Substitutions in a minibinder against an alanine N-acetyltransferase

Target, [ribosomal protein bS18]-alanine N-acetyltransferase: MSNTISSLTSADIDAAYCVECASHAFPWTRHTFVGNQGERYYNLKLESQGQLAAFAITQVVLDEATLFNIAVAPGFQRQGLGRQLLERLIDDLTARGVVTLWLEVRDSNRPAIALYQALGFNEVSLRRNYYPTADGREDARIMALPLG

Starting binder, 93 residues: SRNEELVEKLRKHFEEFVRRINNGEGEEKELYEEMLDVMKEIMEEAGVDVDKAKPFFDLMDELINSEDEQKRGRSFIKAVRLPYYIARLIRQN

Predicted starting complex, target first:
Amino acid sequence: MSNTISSLTSADIDAAYCVECASHAFPWTRHTFVGNQGERYYNLKLESQGQLAAFAITQVVLDEATLFNIAVAPGFQRQGLGRQLLERLIDDLTARGVVTLWLEVRDSNRPAIALYQALGFNEVSLRRNYYPTADGREDARIMALPLG
Amino acid sequence: SRNEELVEKLRKHFEEFVRRINNGEGEEKELYEEMLDVMKEIMEEAGVDVDKAKPFFDLMDELINSEDEQKRGRSFIKAVRLPYYIARLIRQN
């Protein structure tokens, strides 16, 4: 049984939103999640063992892309699926002529930051007090990956 | 060169914008509007048609004027990438 990466479509929304809610301490609202679909988006899902295991929500404007959200379902975590999905996204965006992939990441999310750095992302900027936490807010790191 | 002077001017203005945003200096919407105006002025000084970046400027206007807090929250990452795009346009001119 191999993993399958393909387009995230409207048929996938219920399953993907379940992954969103199970994977993030501060998930998007369903309204927001549904609103990040359509023409300017390049959204991917990863299926493993017949289940939706991960997704990535990416917006493309001109020759630049922004990864707004990526999640791996709790039962599928720590198996390299997030990296696998990111590598496919990077390959697809590169083939499409995108020259830079941008993302935001919680300052406290050290494993994600390390993964992004290993993939070649560089830290570009910082937005103070952007992400909610249980008792306040934390900074967002803005990172960019040159493609091509 | 003149183009590299304009790219440096762009970078300095953007760095000041980031500092003011992160320090809570003034009203955020006004800071975004000032930054966008300066970027358009620098493009004009470089002889670059502002319309080449119209999709980015239109998106920024939508985000900073939105009453939806989540959309407004996307303004920063979209703003950060804009000087990189403009610098490429200036250097190609």
């Amino acid at each position: 049984m191999s993993n399958t990466i393909s387009s995230l479509t409207s048929a996938d929304i219920d399953a993907a939103y379940c992954v969103e809610c199970a994977s993030h301490a501060f998930p998007w609202t369903r309204h927001t999640f549904v609103g990040n679909q359509g023409e300017r988006y390049y959204n991917l899902k990863l299926e493993s063992q017949g289940q939706l295991a991960a997704f990535a929500i990416t917006q493309v404007v001109l020759d630049e892309a922004t990864l707004f959200n990526i999640a791996v379902a709790p039962g599928f975590q720590r198996q390299g699926l997030g990296r696998q999905l990111l590598e496919r996204l990077i390959d697809d965006l590169t083939a499409r002529g995108v020259v830079t992939l941008w993302l935001e990441v919680r300052d406290s999310n050290r494993p994600a930051i390390a993964l992004y750095q290993a993939l070649g992302f560089n830290e570009v900027s910082l937005r103070r007090n952007y992400y909610p936490t249980a008792d306040g807010r934390e900074d967002a790191r803005i990172m960019a990956l040159p493609l091509g | 060169s003149r183009n590299e002077e304009l790219v440096e001017k762009l970078r300095k203005h953007f760095e000041e914008f980031v500092r003011r945003i992160n320090n809570g200096e003034g009203e955020e919407k006004e800071l975004y509007e000032e930054m966008l105006d300066v970027m358009k002025e620098i493009m004009e000084e470089a002889g670059v048609d502002v319309d080449k970046a119209k999709p980015f400027f239109d998106l920024m206007d939508e985000l900073i004027n939105s009453e939806d807090e989540q959309k407004r929250g996307r303004s920063f990452i979209k703003a950060v990438r804009l000087p990189y795009y403009i610098a490429r346009l200036i250097r190609q001119n």

The site centred on target strands carrying T66, F68, W102, E104 and I142, flanked by L62, D63 and E64 on one side and L126, R127, R128 and Y130 on the other. The binder's fourth helix lay across it, with the first and second helices reaching toward target R127 and the third toward target L62. All structures and binding outcomes here were computed, not measured. Each design was made from the best so far, the incumbent, and compared with it.

1. R74Q replaced a fourth-helix arginine that hydrogen-bonded to target N36 and rested against F68. The substitution was expected to strengthen the complex, and it was carried forward. Q74 kept the F68 contact, though this model showed no bond to N36. The contacts did not explain the gain, but a neutral side chain may have been easier to bury.

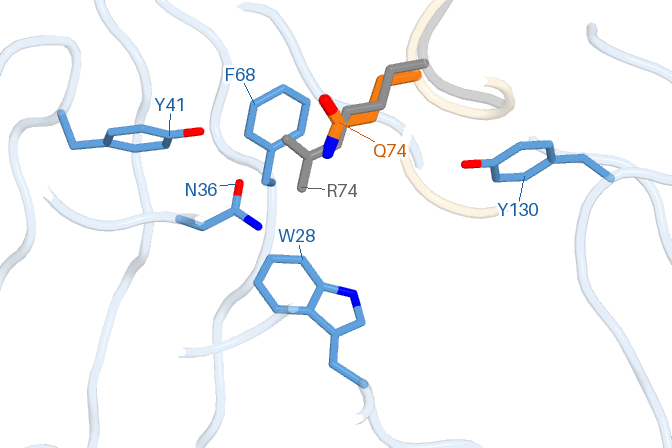
R74Q, with the old side chain in gray, the new one in orange, and target residues including N36 and F68 in blue. These views use one predicted model apiece and draw its polar contacts as dashes; some don't hold up in repeat predictions, and the text doesn't count them.

2. I77D changed a fourth-helix isoleucine seated among target T66, W102, L103, E104 and I142. Against the incumbent, the variant was predicted to bind far more weakly. D77 touched only target F68 and E104, and binder F76 lost target L126. Placing a carboxylate beside the like-charged E104 probably compounded the loss of hydrophobic contact.

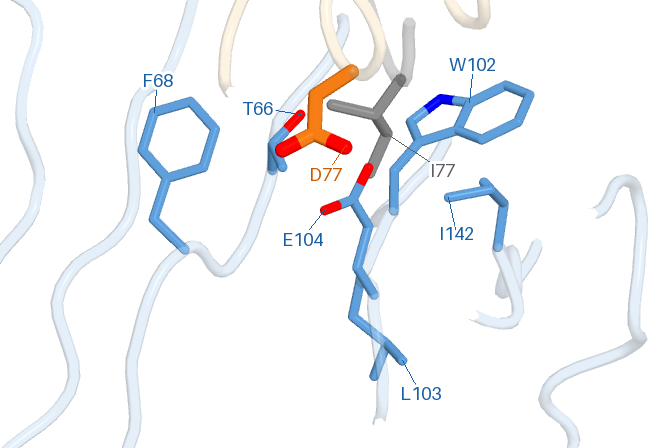
I77D among target T66, F68, W102, L103, E104 and I142.

3. N23D altered a first-helix asparagine that only grazed target R128 in the incumbent. In this binder, it reduced predicted binding, so N23 stayed. D23 remained at the fringe of R128 and formed no salt bridge despite its complementary charge. The contacts offered no reason for the decline.

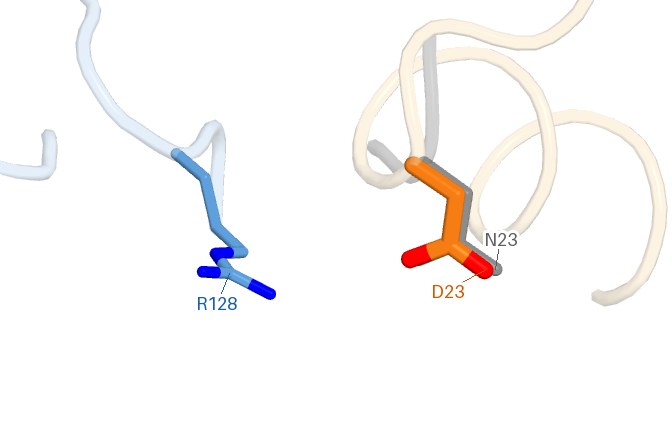
N23D beside target R128.

4. I77H put histidine in place of the isoleucine contacting target T66, W102, L103, E104 and I142. Relative to the incumbent, it was likely to be very detrimental to binding. H77 hydrogen-bonded to E104 and kept I142 but lost the others, while binder L59 gained contact with target Q59. The new bond apparently could not repay the lost nonpolar fit.

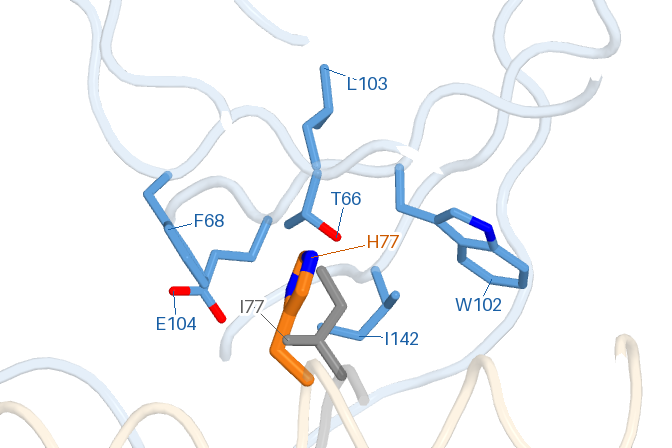
I77H with target T66, W102, E104 and I142.

5. I77G removed the same side chain from its seat against target W102 and its neighbours. This was expected to weaken the complex greatly, and I77 was retained. G77 made only a backbone hydrogen bond to target E104. Glycine probably left a cavity and may also have loosened the helix.

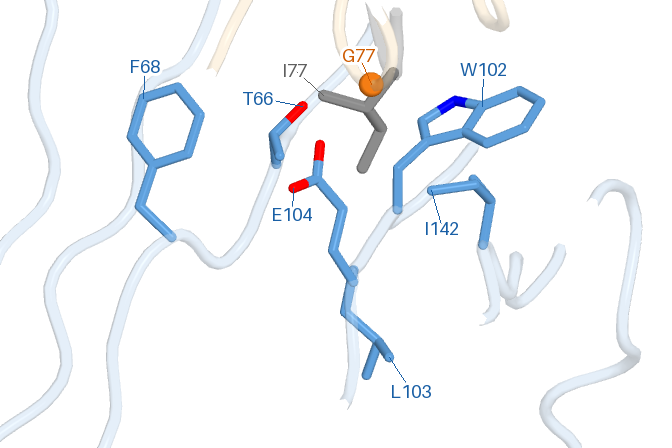
I77G with target W102, L103, E104 and I142.

6. L59R changed a third-helix leucine that lightly brushed target R40, Q59 and V61. The variant was modelled as a weaker binder than the incumbent and was dropped. Binder R59 lay against target R40, bringing positive charges together. Repulsion plausibly outweighed the closer contact.

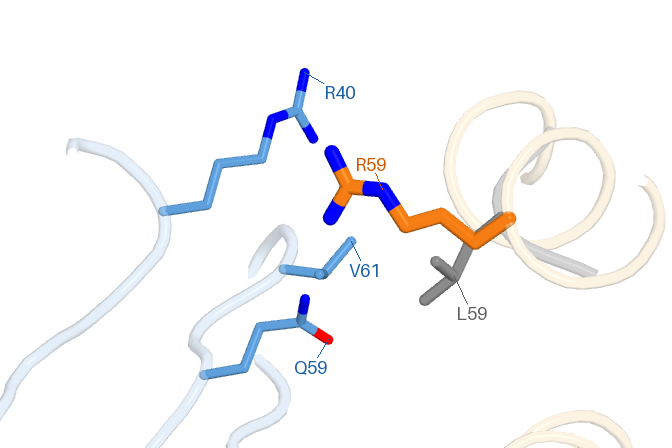
L59R near target R40, Q59 and V61.

7. E62Y replaced a third-helix glutamate that formed a salt bridge with target R40. It lowered computed binding, so E62 stayed. Y62 found no stable contact with the target, suggesting that a useful polar interaction had been given up with nothing in return.

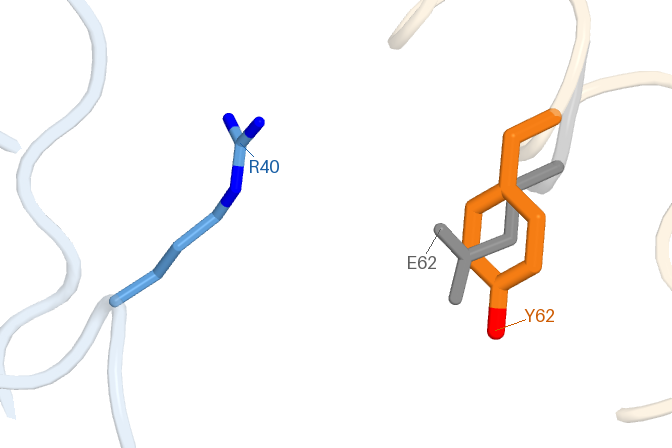
E62Y and target R40.

8. N22F changed a first-helix asparagine that hydrogen-bonded to the backbone of target L126 and R128 and lay against R127 and R128. It was predicted to be detrimental to binding and was not kept. F22 touched only R127. Binder I21, F76 and V80 lost target R127, L126 and S125, respectively, while binder D68 gained target H31 and binder K71 bonded to the backbone of target G35. The amide had probably pinned this edge of the interface in a way the ring could not.

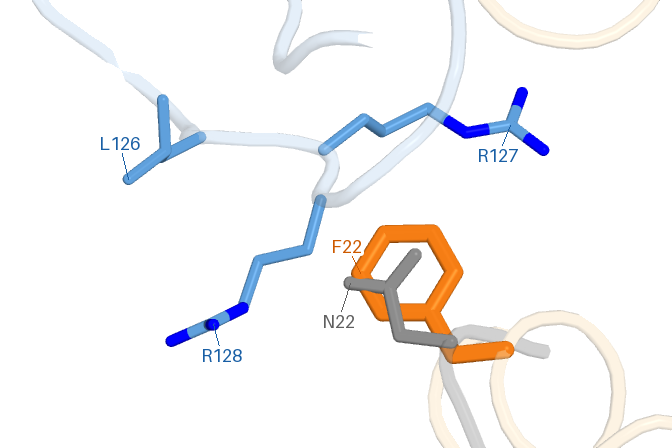
N22F beside target L126, R127 and R128.

9. G73F added a ring to a fourth-helix glycine whose backbone hydrogen-bonded to target Y130. The complex was expected to weaken, and G73 remained. F73 kept the bond and added contact with Y130, so the contacts alone did not account for the result. Crowding was one possibility.

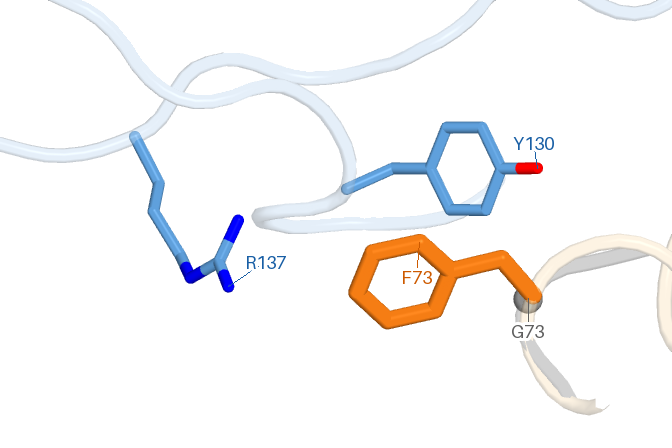
G73F with target Y130 and R137.

10. F76L shrank a fourth-helix phenylalanine lying against target L126, R127 and I142. Compared with the incumbent, the variant was predicted to bind less tightly. L76 kept R127 and I142 but missed L126, and binder K78 lost its hydrogen bond to target Q59. Leucine seemed too small to span the surface the ring had covered.

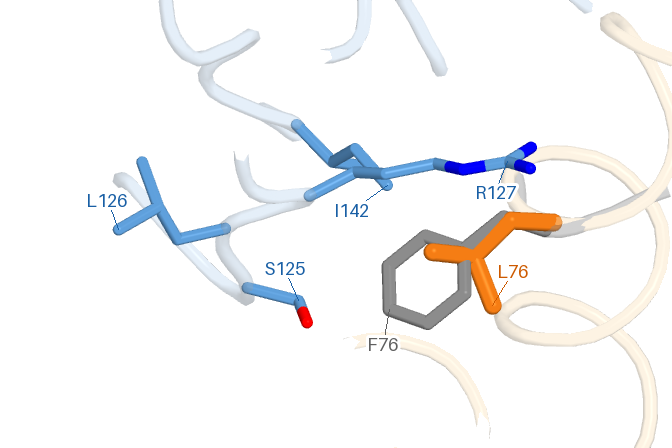
F76L against target S125, L126, R127 and I142.

11. I77F enlarged the isoleucine nestled among target T66, W102, L103, E104 and I142. In this binder, it sharply reduced predicted binding and was discarded. F77 kept all those partners and added target F68, so no missing contact explained the fall. The ring may have fitted only with strain, which would make shape as important here as hydrophobicity.

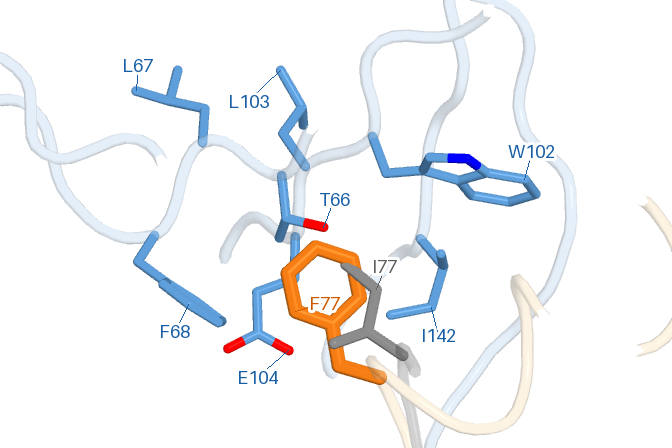
I77F among target T66, F68, W102, E104 and I142.

12. I77Y exchanged that isoleucine, with its contacts around target W102 and I142, for tyrosine. It was likely to be highly detrimental to binding, and the incumbent stood. Y77 touched target T66, F68 and E104 but lost W102, L103 and I142. The bulky, polar-tipped ring apparently could not settle where isoleucine had.

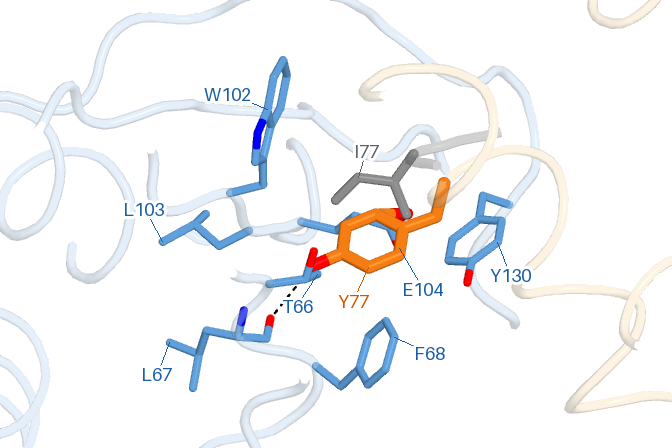
I77Y with target T66, F68, W102, E104 and Y130.

13. P55W replaced a third-helix proline resting on target L62. It was expected to weaken the complex, so P55 stayed. W55 met target V61 instead, and binder F56 lost target V61, L62 and E64. Binder N22 gained a backbone hydrogen bond with target R128, and binder R81 a salt bridge with target E64, but these seemingly did not offset the disrupted hydrophobic patch.

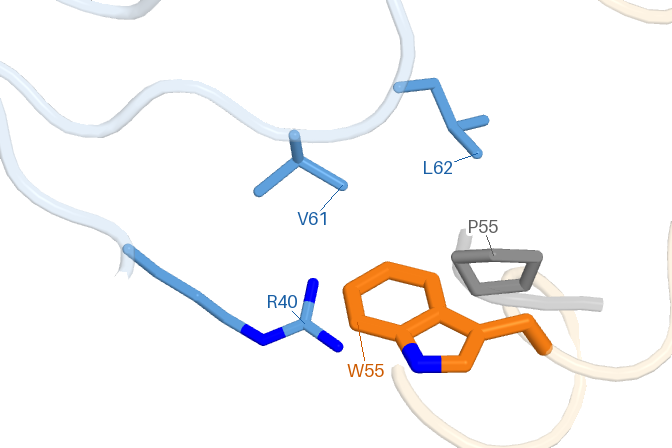
P55W near target R40, V61 and L62.

14. K78I changed a fourth-helix lysine that hydrogen-bonded to target Q59 and T66 and touched F68. The variant was predicted to bind more tightly and became the incumbent, carrying R74Q and K78I. I78 gave up the hydrogen bonds but kept F68, and binder K71 gained a hydrogen bond to target Y41. The lysine's bonds may not have covered the cost of removing its charge from water.

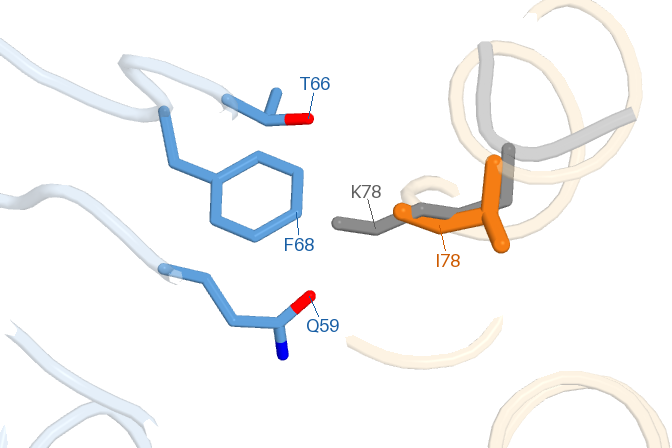
K78I with target Q59, T66 and F68.

15. Q74T shortened the glutamine, which in this incumbent hydrogen-bonded to target N36 as well as touching F68. It reduced modelled binding, and Q74 was retained. T74 kept F68 but lost N36, and the bond from binder K71 to target Y41 disappeared. Neutrality alone seemed insufficient, as threonine lacks glutamine's reach and is less suited to a helix.

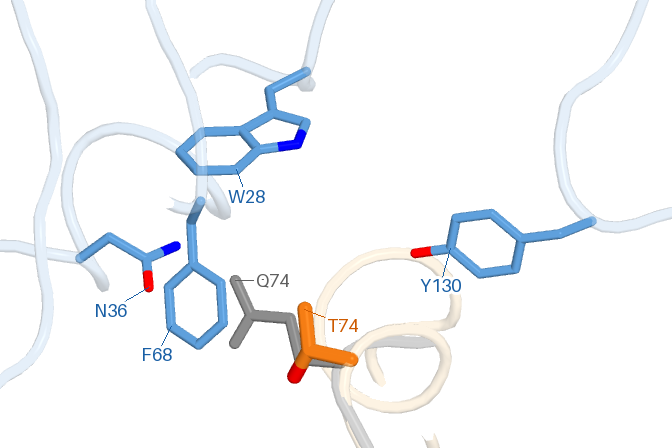
Q74T among target W28, N36, F68 and Y130.

16. E62Q neutralized the glutamate paired with target R40. Relative to the incumbent, it was likely to be about neutral for binding, and it was not adopted. Q62 replaced the salt bridge with a hydrogen bond to R40. Taken with E62Y, this suggested that keeping a polar contact mattered more than keeping the charge.

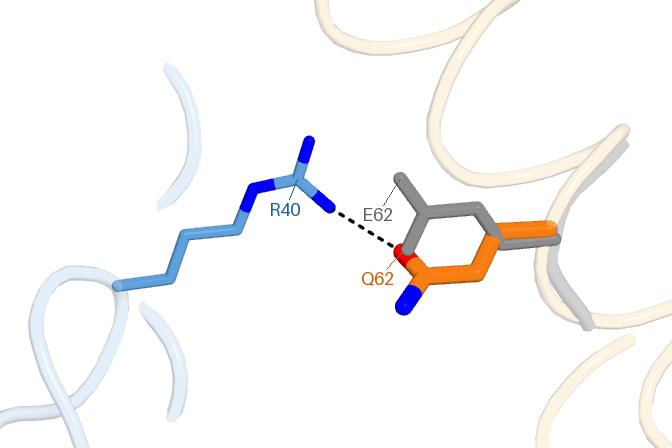
E62Q beside target R40.

17. R81V replaced a fourth-helix arginine that hydrogen-bonded to target T66 and the E64 backbone while lying against E64 and W102. It was expected to strengthen the complex greatly and was carried forward. V81 kept contact with E64 and W102 without the hydrogen bonds. Binder Y85 gained target E64, and binder K71 bonded to the backbone of target G35. A compact, uncharged residue probably cost less to bury and let the helix settle better.

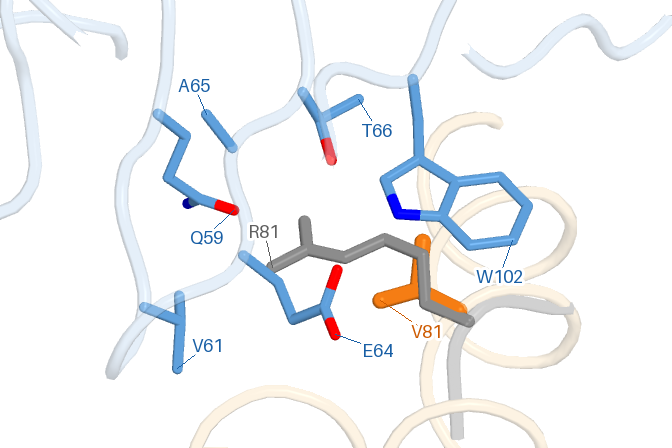
R81V with target V61, E64, T66 and W102.

18. N23H changed an asparagine that hydrogen-bonded to target R128 in this incumbent. The two designs were predicted to bind about equally, so N23 stayed. H23 only skimmed R128, suggesting that the bond, which came and went between models, contributed little.

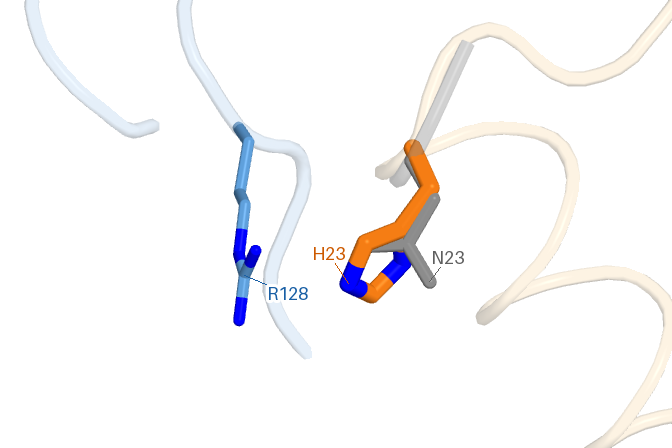
N23H beside target R128.

The best overall was design 17, which combined R74Q, K78I and R81V. It was predicted to bind far better than the start, and its interface was modelled with confidence.

Final sequence: SRNEELVEKLRKHFEEFVRRINNGEGEEKELYEEMLDVMKEIMEEAGVDVDKAKPFFDLMDELINSEDEQKRGQSFIIAVVLPYYIARLIRQN

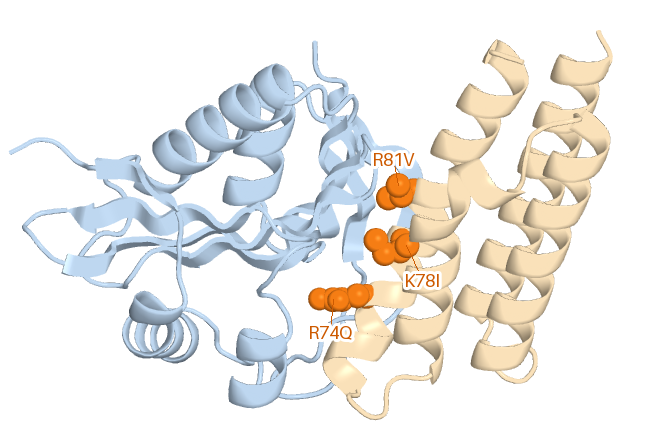
The final complex, with the target in pale blue, the binder in pale orange, and side chains that differ from the start as orange spheres.

For this target, the predictions favored a fourth helix presenting a compact, uncharged face to target T66, F68 and W102. Binder I77 was central, and acidic, aromatic or absent side chains there all fared far worse. Nearby, isoleucine at 78 and valine at 81 were preferred to long cationic residues, even at the price of hydrogen bonds. Position 74 favored glutamine, neutral yet long enough to reach target N36. Position 76 favored phenylalanine over leucine, and 73 favored glycine over a bulky ring.

At the edges, the predictions favored an amide at binder 22 to bond with the target backbone, P55 and F56 against target L62, and glutamate or glutamine at binder 62 to engage target R40. Binder position 23 tolerated histidine but not aspartate. Binder Q70, V80, Y84, Y85 and R88 also lined the modelled interface but were never varied. The predictions argued against placing like charges beside target E104 or R40, and against large rings at binder 22, 55, 62, 73 or 77, even where a ring added contacts.